Mutations in a minibinder against a bacterial c-type cytochrome

The starting design was a 64-residue minibinder that laid two helices against a bacterial c-type cytochrome and ended in a loop-like tail. All structures here are models, and the effects on binding were computed from their interfaces rather than measured.

Target: MASSGQASPTPASSAALIAEGEKLARSAGCLSCHTTNGRPLTGPTWKGLYGKTVELTNGQKVKADDNYIRQSILEPQSQVVKGYNPIMPSYQGRLSDDQIKAIIAYIKSLK

Starting design: QVTEKDIEFLTDLIIRVRELLDDNEKDPEIARRLRRTIRILQRLMFAAQAELAGNNPNAFPAPI

Structure prediction before any mutation:
């Protein structure tokens, strides 16, 4: 029999939501352009992102909170970070609201 | 046909190549080739993403 961590994940906890978010970030391809170690790549690093003030190409400065991250996932062209190309795909219709919440929880965990 | 498992495989591969880049960042020729490899893999990833979303097996990623 598989261990409890493989067969019966603990639902509704922060750790379970974060683990789901990491799995989704890999399976949806987010981590192909976003690092978690502080090094930028095609997209900005997710390490330390949550709560940071981000400057956009249009000169706006926005706080990287839940709404910012959700809008970036669903409408990436509306919020292009200064210094990066607008190549992030839209996940509209591909990720549910609950899945986006899990990804946000993962991003929040990356201090 | 492209699946979510293919997206995950490509993501893991790109992460592995990024680890190689980190290990070789002080060698400019190797680092340049590894960055080019990552860009090629990301183009394949965008094509795979477009196929998964639209069921188009030959699409390359559009700039978005």
């Amino acid at each position: 029999m598989a261990s409890s961590g493989q067969a019966s994940p603990t639902p509704a906890s922060s750790a379970a939501l974060i683990a789901e978010g990491e799995k989704l970030a890999r399976s949806a391809g987010c981590l192909s352009c976003h690092t978690t170690n502080g090094r930028p790549l095609t997209g900005p690093t997710w390490k330390g992102l949550y709560g940071k003030t981000v400057e956009l190409t249009n000169g706006q400065k926005v706080k990287a909170d839940d709404n910012y991250i959700r809008q970036s996932i669903l409408e990436p062209q509306s919020q292009v970070v200064k210094g990066y190309n607008p190549i992030m795909p839209s996940y509209q219709g591909r990720l549910s609201d609950d899945q986006i919440k899990a990804i946000i929880a993962y991003i929040k965990s990356l201090k | 046909q492209v699946t979510e498992k293919d997206i995950e495989f490509l993501t893991d591969l790109i992460i592995r190549v990024r680890e190689l880049l980190d290990d070789n960042e002080k060698d400019p020729e190797i680092a340049r080739r590894l960055r080019r490899t990552i860009r090629i893999l990301q183009r394949l990833m965008f094509a795979a993403q477009a196929e998964l979303a639209g069921n188009n097996p030959n699409a390359f990623p559009a700039p978005i």

On the binder's first helix, Thr11 hydrogen-bonded to the backbone of target Arg26, Asp12 formed a salt bridge with its side chain, and Arg18 bonded to the backbone of target Leu31 and Ser32. Binder Asp22 and Glu25 both paired with target Arg39. On the second helix, Gln42 hydrogen-bonded to target Ser32 and Thr42, and Gln49 to target Ala28, Tyr91 and Arg94. Each round mutated the best design so far, called the reference, and was judged against it.

The first round combined D22F, M45S, P61T and I64Q, and the calculation favored it. At the end of the first helix, Phe22 replaced a salt bridge to target Arg39 with packing against the same residue. An aromatic ring suits arginine's flat, charged head, and binder Glu25 could still supply a countercharge. Ser45 gave up methionine's contact with target Ser32, and neither new tail residue held the target. The pose shifted, bringing binder Leu21 against target Leu41. All four mutations were carried forward, with no way to divide the credit.

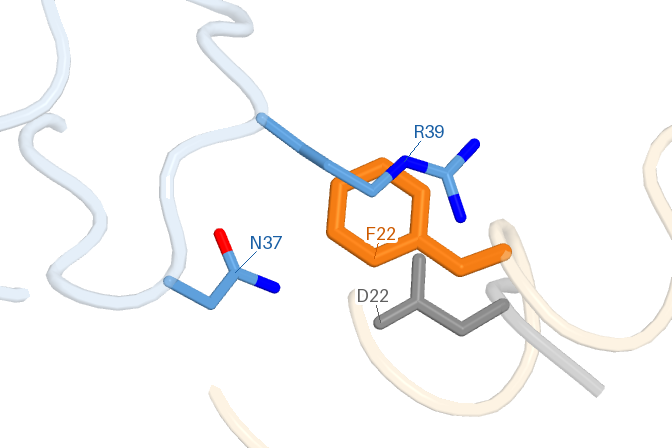
D22F beside target Asn37 and Arg39, with the old side chain in gray, the new one in orange and target residues in blue. Here and below, any dashes link polar atoms that lie close in one sampled model; the text follows the consensus of the predictions, so the two can differ.

E8Q and T11I, both on the first helix, were predicted to be very damaging. No reliable pose emerged. Glu8 had rested against target Arg26 and Ser27, and Thr11 had bonded to the Arg26 backbone. Isoleucine lacks threonine's hydroxyl and may have left that backbone without a partner, although the accompanying loss of charge was not tested separately.

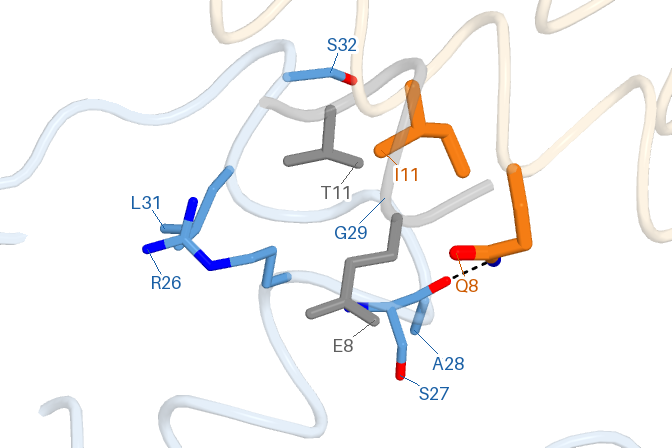
T11I and E8Q near target Arg26, Ser27, Leu31 and Ser32.

Next came R18A, Q49M and L52V, together predicted to be tolerated, with no real gain. Ala18 lost arginine's hydrogen bonds to the target backbone but still touched target Leu41. Met49 exchanged bonds to target Tyr91 and Arg94 for contact with Gly29, and position 52 stayed off the interface. Either those bonds were worth little or gains offset losses. The reference was retained.

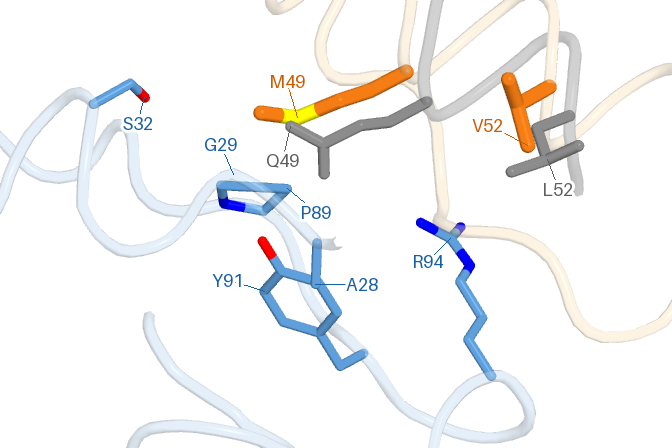
Q49M and L52V, with target Gly29, Tyr91 and Arg94.

Q42L, F46L and A53D on the second helix were predicted to be harmless, but did not displace the reference. Leu42 kept contact with target Cys33 and Thr42 while losing glutamine's hydrogen bonds. The smaller Leu46 reached target Pro89 but no longer Cys33. Asp53 gained a salt bridge with target Arg94, which may have compensated.

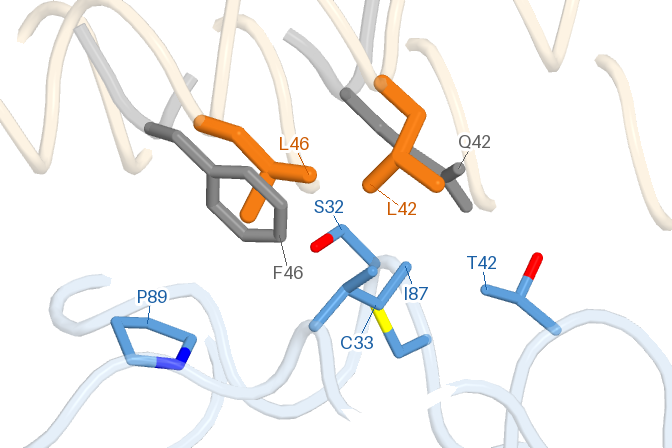
Q42L and F46L near target Cys33, Thr42 and Pro89.

The variant with I7H and A50Y was expected to be a weaker binder. His7 touched target Ala28 as isoleucine had, and position 50 had no lasting contact before or after. Binder Gln49 and Ala53 both lost their hold on target Arg94, so the nearby bulk of Tyr50 may have disturbed that end of the second helix.

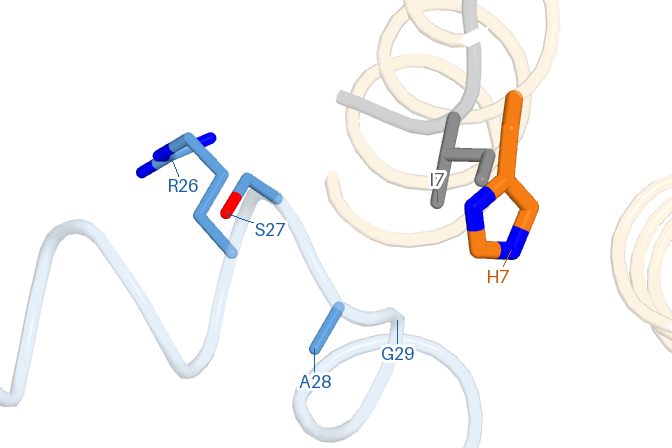
I7H beside target Arg26 to Gly29.

The calculation disfavored I7M, E8D, E25D and F46L. Met7 only grazed the target, Asp8 kept target Ser27 but fell short of Arg26, and Leu46 again lost target Cys33. Asp25 preserved the salt bridge to target Arg39. Since F46L had already appeared in a tolerated set, looser packing on the first helix was a plausible cause, even though binder Phe60 gained contacts with target Ser27 and Gln99.

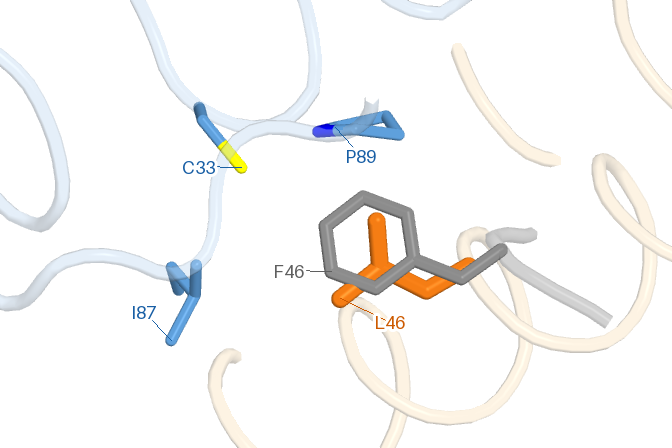
F46L among target Cys33, Ile87 and Pro89.

A round of E8D, I38L and Q49H was expected to hurt greatly, and its placement on the target was uncertain. Previously, Glu8 had met target Arg26 and Ser27, Ile38 had lain against target Leu41, and Gln49 had bonded to target Tyr91 and Arg94. Shorter aspartate and rigid histidine may have fitted poorly, but no new contacts were available to confirm this.

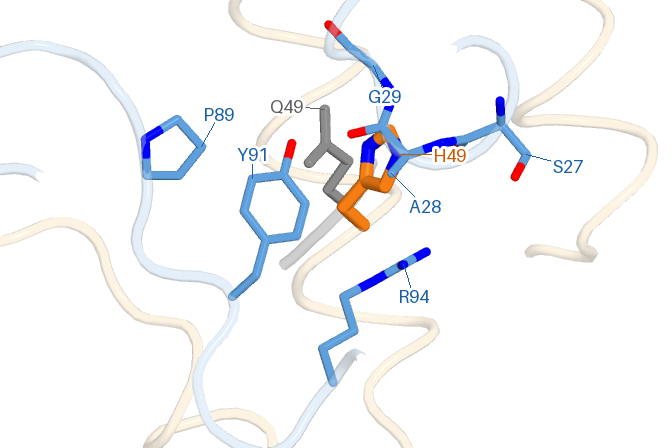
Q49H with target Ala28, Tyr91 and Arg94.

N58Q and A59P in the tail were predicted to be helpful. Neither old residue had engaged the target, and the new ones merely brushed it, Gln58 at target Gly93 and Pro59 at Arg94. Binder Gln49 also lost its backbone bond to Arg94, so the contacts explain little. Proline restricts backbone motion and may have steadied the tail. This variant became the reference.

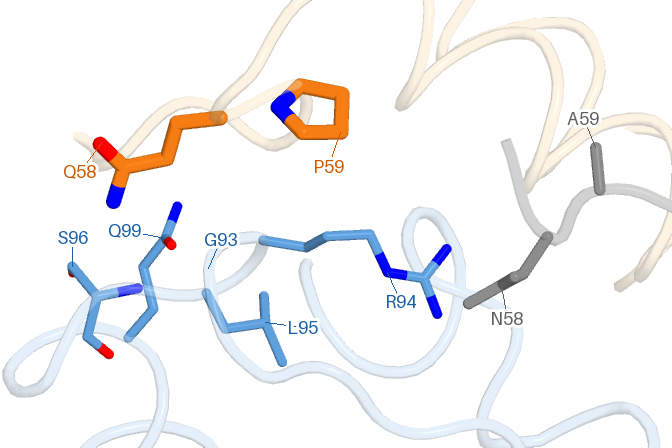
N58Q and A59P near target Gly93 and Arg94, with the old binder laid onto the new pose.

F22M with F60L was strongly disfavored by the calculation. Phe60 had nestled against target Ala28, Arg94 and Leu95 and made a backbone bond to Gln99, whereas Leu60 held nothing. Met22 only skimmed target Asn37 and Arg39. The pose moved, and binder Leu21 and Gln42 lost packing too. The broad rings probably supplied surface that these aliphatic side chains could not.

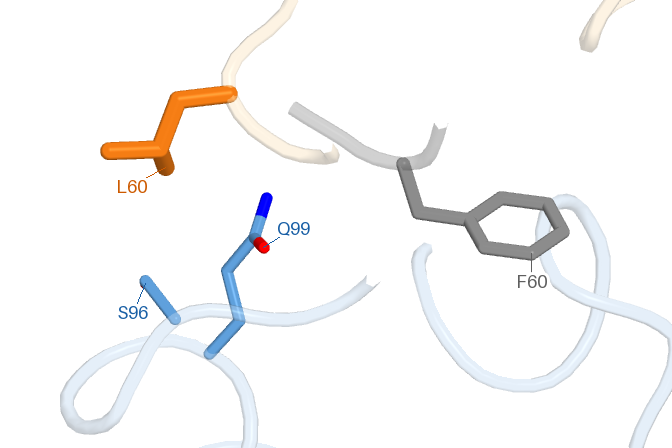
F60L near target Ser96 and Gln99, with the old binder superposed on the new pose.

I7V, R18Y and F22Y, all on the first helix, were predicted to be harmful. Val7 touched target Ser27, and Tyr22 remained against target Arg39. Tyr18 kept contact with target Thr35 and Leu41 but lost arginine's backbone bonds. Ala18 had lost them too in a tolerated set, so crowding by the tyrosines seemed a likelier cause. In keeping with that, binder Leu21, Gln42 and Ala53 all lost packing.

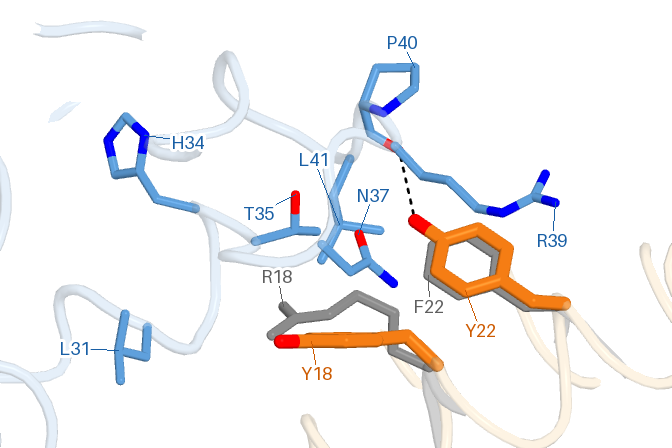
R18Y and F22Y beside target Thr35, Arg39 and Leu41.

With V17M, L20I and Q49M, the design was expected to bind more weakly. Met49 lost the hydrogen bond to target Tyr91 and only glanced off its surroundings, though binder Phe60 gained contact with that tyrosine. Positions 17 and 20 never engaged the target. Because Q49M had been tolerated in other company, changes within the binder's own helical packing may have contributed.

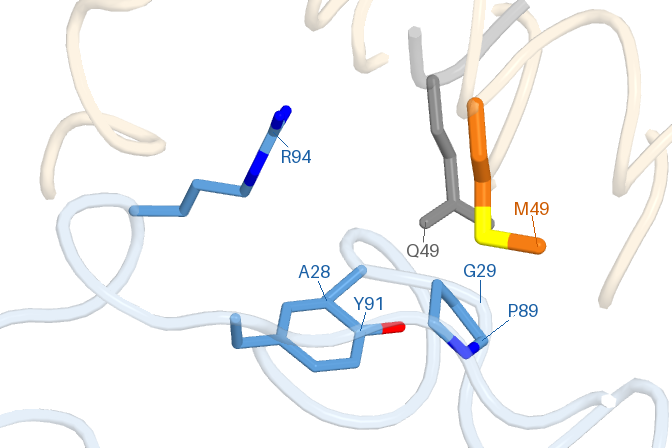
Q49M near target Ala28, Pro89 and Tyr91.

I14T, R18A and R33N were predicted to be advantageous. Thr14 stayed against target Ser32, and binder Thr11 gained a hydrogen bond to that serine. Ala18 again shed the backbone bonds while keeping target Leu41, binder Leu21 lost its contact there, and position 33 remained off the interface. Smaller side chains may have let the first helix settle more closely. R18A had earlier been part of a neutral set, so it could not be credited alone. All three entered the reference.

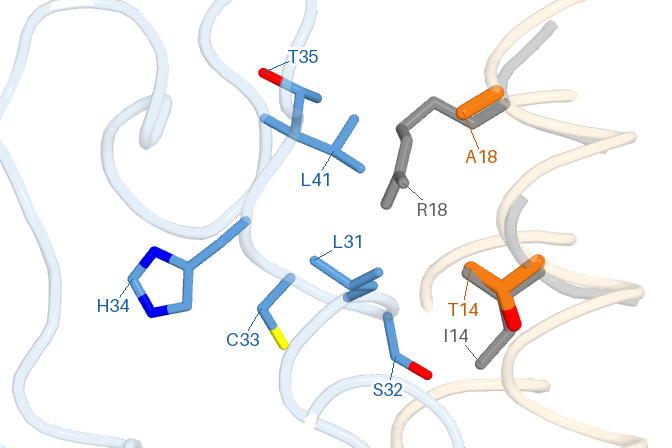
R18A and I14T with target Leu31, Ser32 and Leu41.

The calculation favored E8A, P57G and A62P. Ala8 touched target Arg26 as well as Ser27, where glutamate had by then reached only Ser27. Gly57 and Pro62 had no lasting contacts, but may have reshaped the tail by moving a rigid point along it. Binder Gln58 and Pro59 settled against target Arg94 and Gly93, respectively, and Gln49 bonded to Arg94. Although binder Glu4 lost target Ser27 and Ile7 lost Ala28, the set became the new reference.

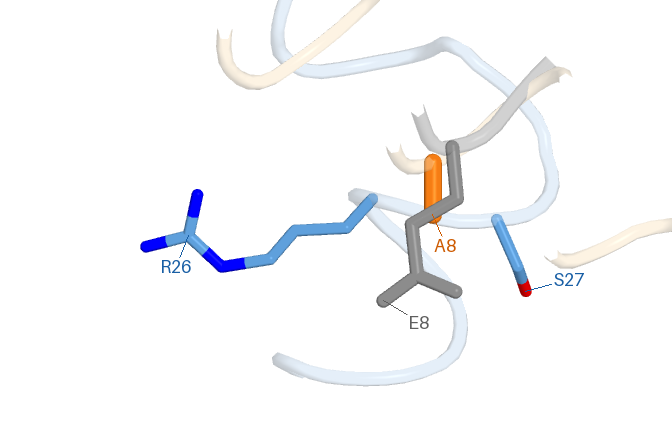
E8A beside target Arg26 and Ser27.

I7L, I38G and Q49L gave what was expected to be a much weaker binder, and no dependable pose. Ile7 had touched target Ser27, and Ile38 had grazed target Leu41. Leucine could not reproduce the side-chain hydrogen bonding of Gln49, which had held target Ala28 and Arg94, and glycine may have destabilized the second helix.

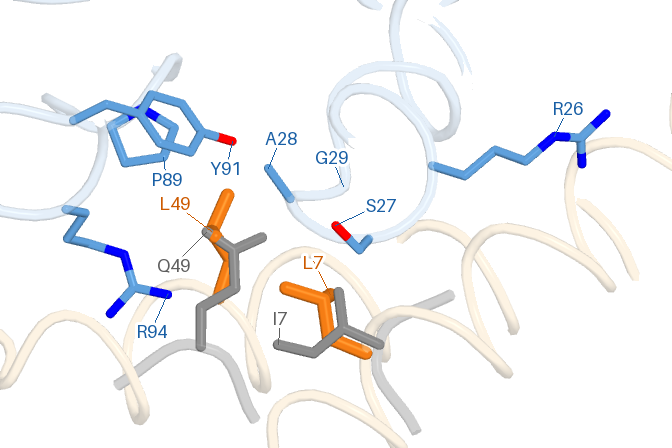
Q49L and I7L, with target Ser27, Ala28 and Arg94.

I7R, F46L and Q58N were predicted to be severely harmful. The model could not settle on a complex. The old residues had lain against target Ser27, Pro89 and Arg94, respectively. Arg7 would bring positive charge near target Arg26, and Asn58 reversed part of an earlier gain. Either seemed more suspect than the once-tolerated F46L.

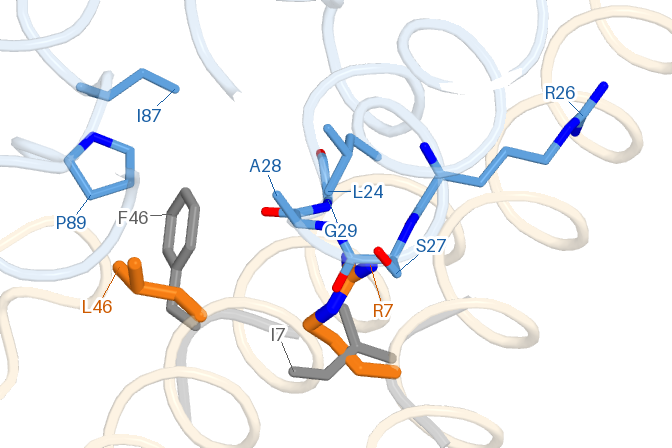
F46L and I7R near target Ser27 and Pro89, with the variant laid onto the earlier design's pose.

F22E, F60P, T61F and P63A were expected to hurt substantially. Glu22 formed a salt bridge with target Arg39 and a hydrogen bond to Asn37, but gave up the ring's contact with Thr35 and Leu41. The tail came loose: position 60 lost target Pro89 and Arg94, position 61 its backbone pairing with Ser90, and position 63 Ile87 and Pro89. The new polar bonds apparently could not repay so much lost packing.

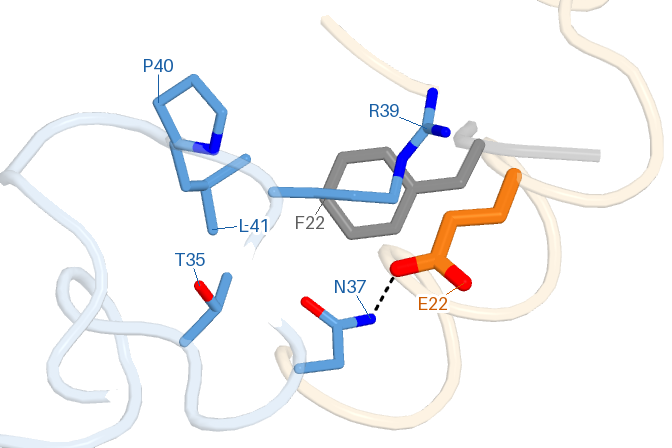
F22E with target Thr35, Asn37, Arg39 and Leu41.

Q58D, F60Y and T61R, confined to the tail, were predicted to be highly damaging. None of the new residues held the target, so these positions lost target Arg94, Pro89 and Ser90, and binder Pro59 left Gly93. Asp58 formed no salt bridge with Arg94, and keeping a ring at 60 was not enough. The tail's fit probably depended on several neighboring residues together.

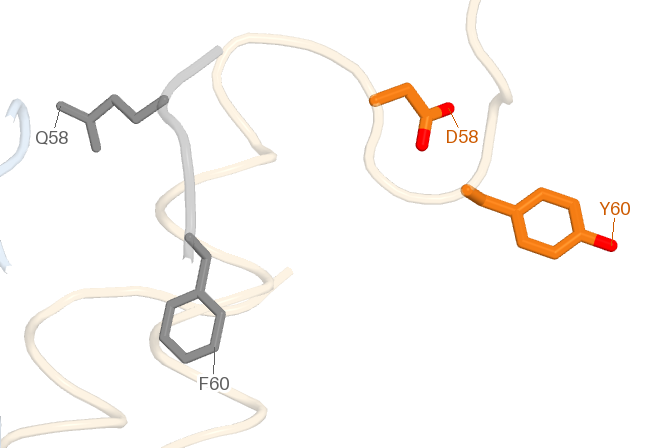
F60Y and Q58D, with the old binder laid onto the new pose and no target residue close enough to be drawn.

The best design overall was the reference reached with E8A, P57G and A62P. It also carried D22F, M45S, P61T, I64Q, N58Q, A59P, I14T, R18A and R33N. Its interface was modelled with confidence, and it was expected to be a far stronger binder than the start.

Final design: QVTEKDIAFLTDLTIRVAELLFDNEKDPEIARNLRRTIRILQRLSFAAQAELAGNNGQPFTPPQ

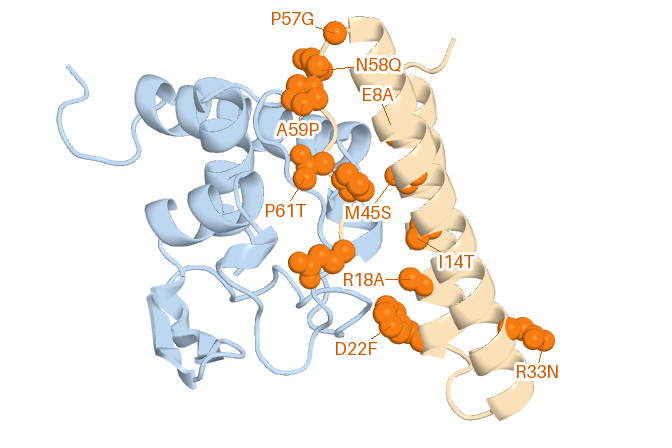
The whole final complex, with the target in pale blue, the binder in pale orange and side chains that differ from the start as orange spheres.

The predictions favored a first helix with compact side chains at 8, 14 and 18, Thr11 bonding to target Arg26 and Ser32, and Asp12 pairing with Arg26. At target Arg39, they favored phenylalanine at 22 with an acidic residue at 25. On the second helix, Gln42, Phe46 and Gln49 met target Ser32, Pro89 and Arg94, respectively, though each was replaced in a tolerated set. The preferred tail placed Gln58, Pro59, Phe60, Thr61 and Pro63 along the target loop from Ile87 to Arg94. Because mutations always came in groups, the cautions apply to combinations: every set replacing Ile7, Thr11, Ile38, Phe22 or Phe60 was disfavored, and neither new salt bridge came with a predicted gain. Above all, the calculation favored close packing and a seated tail.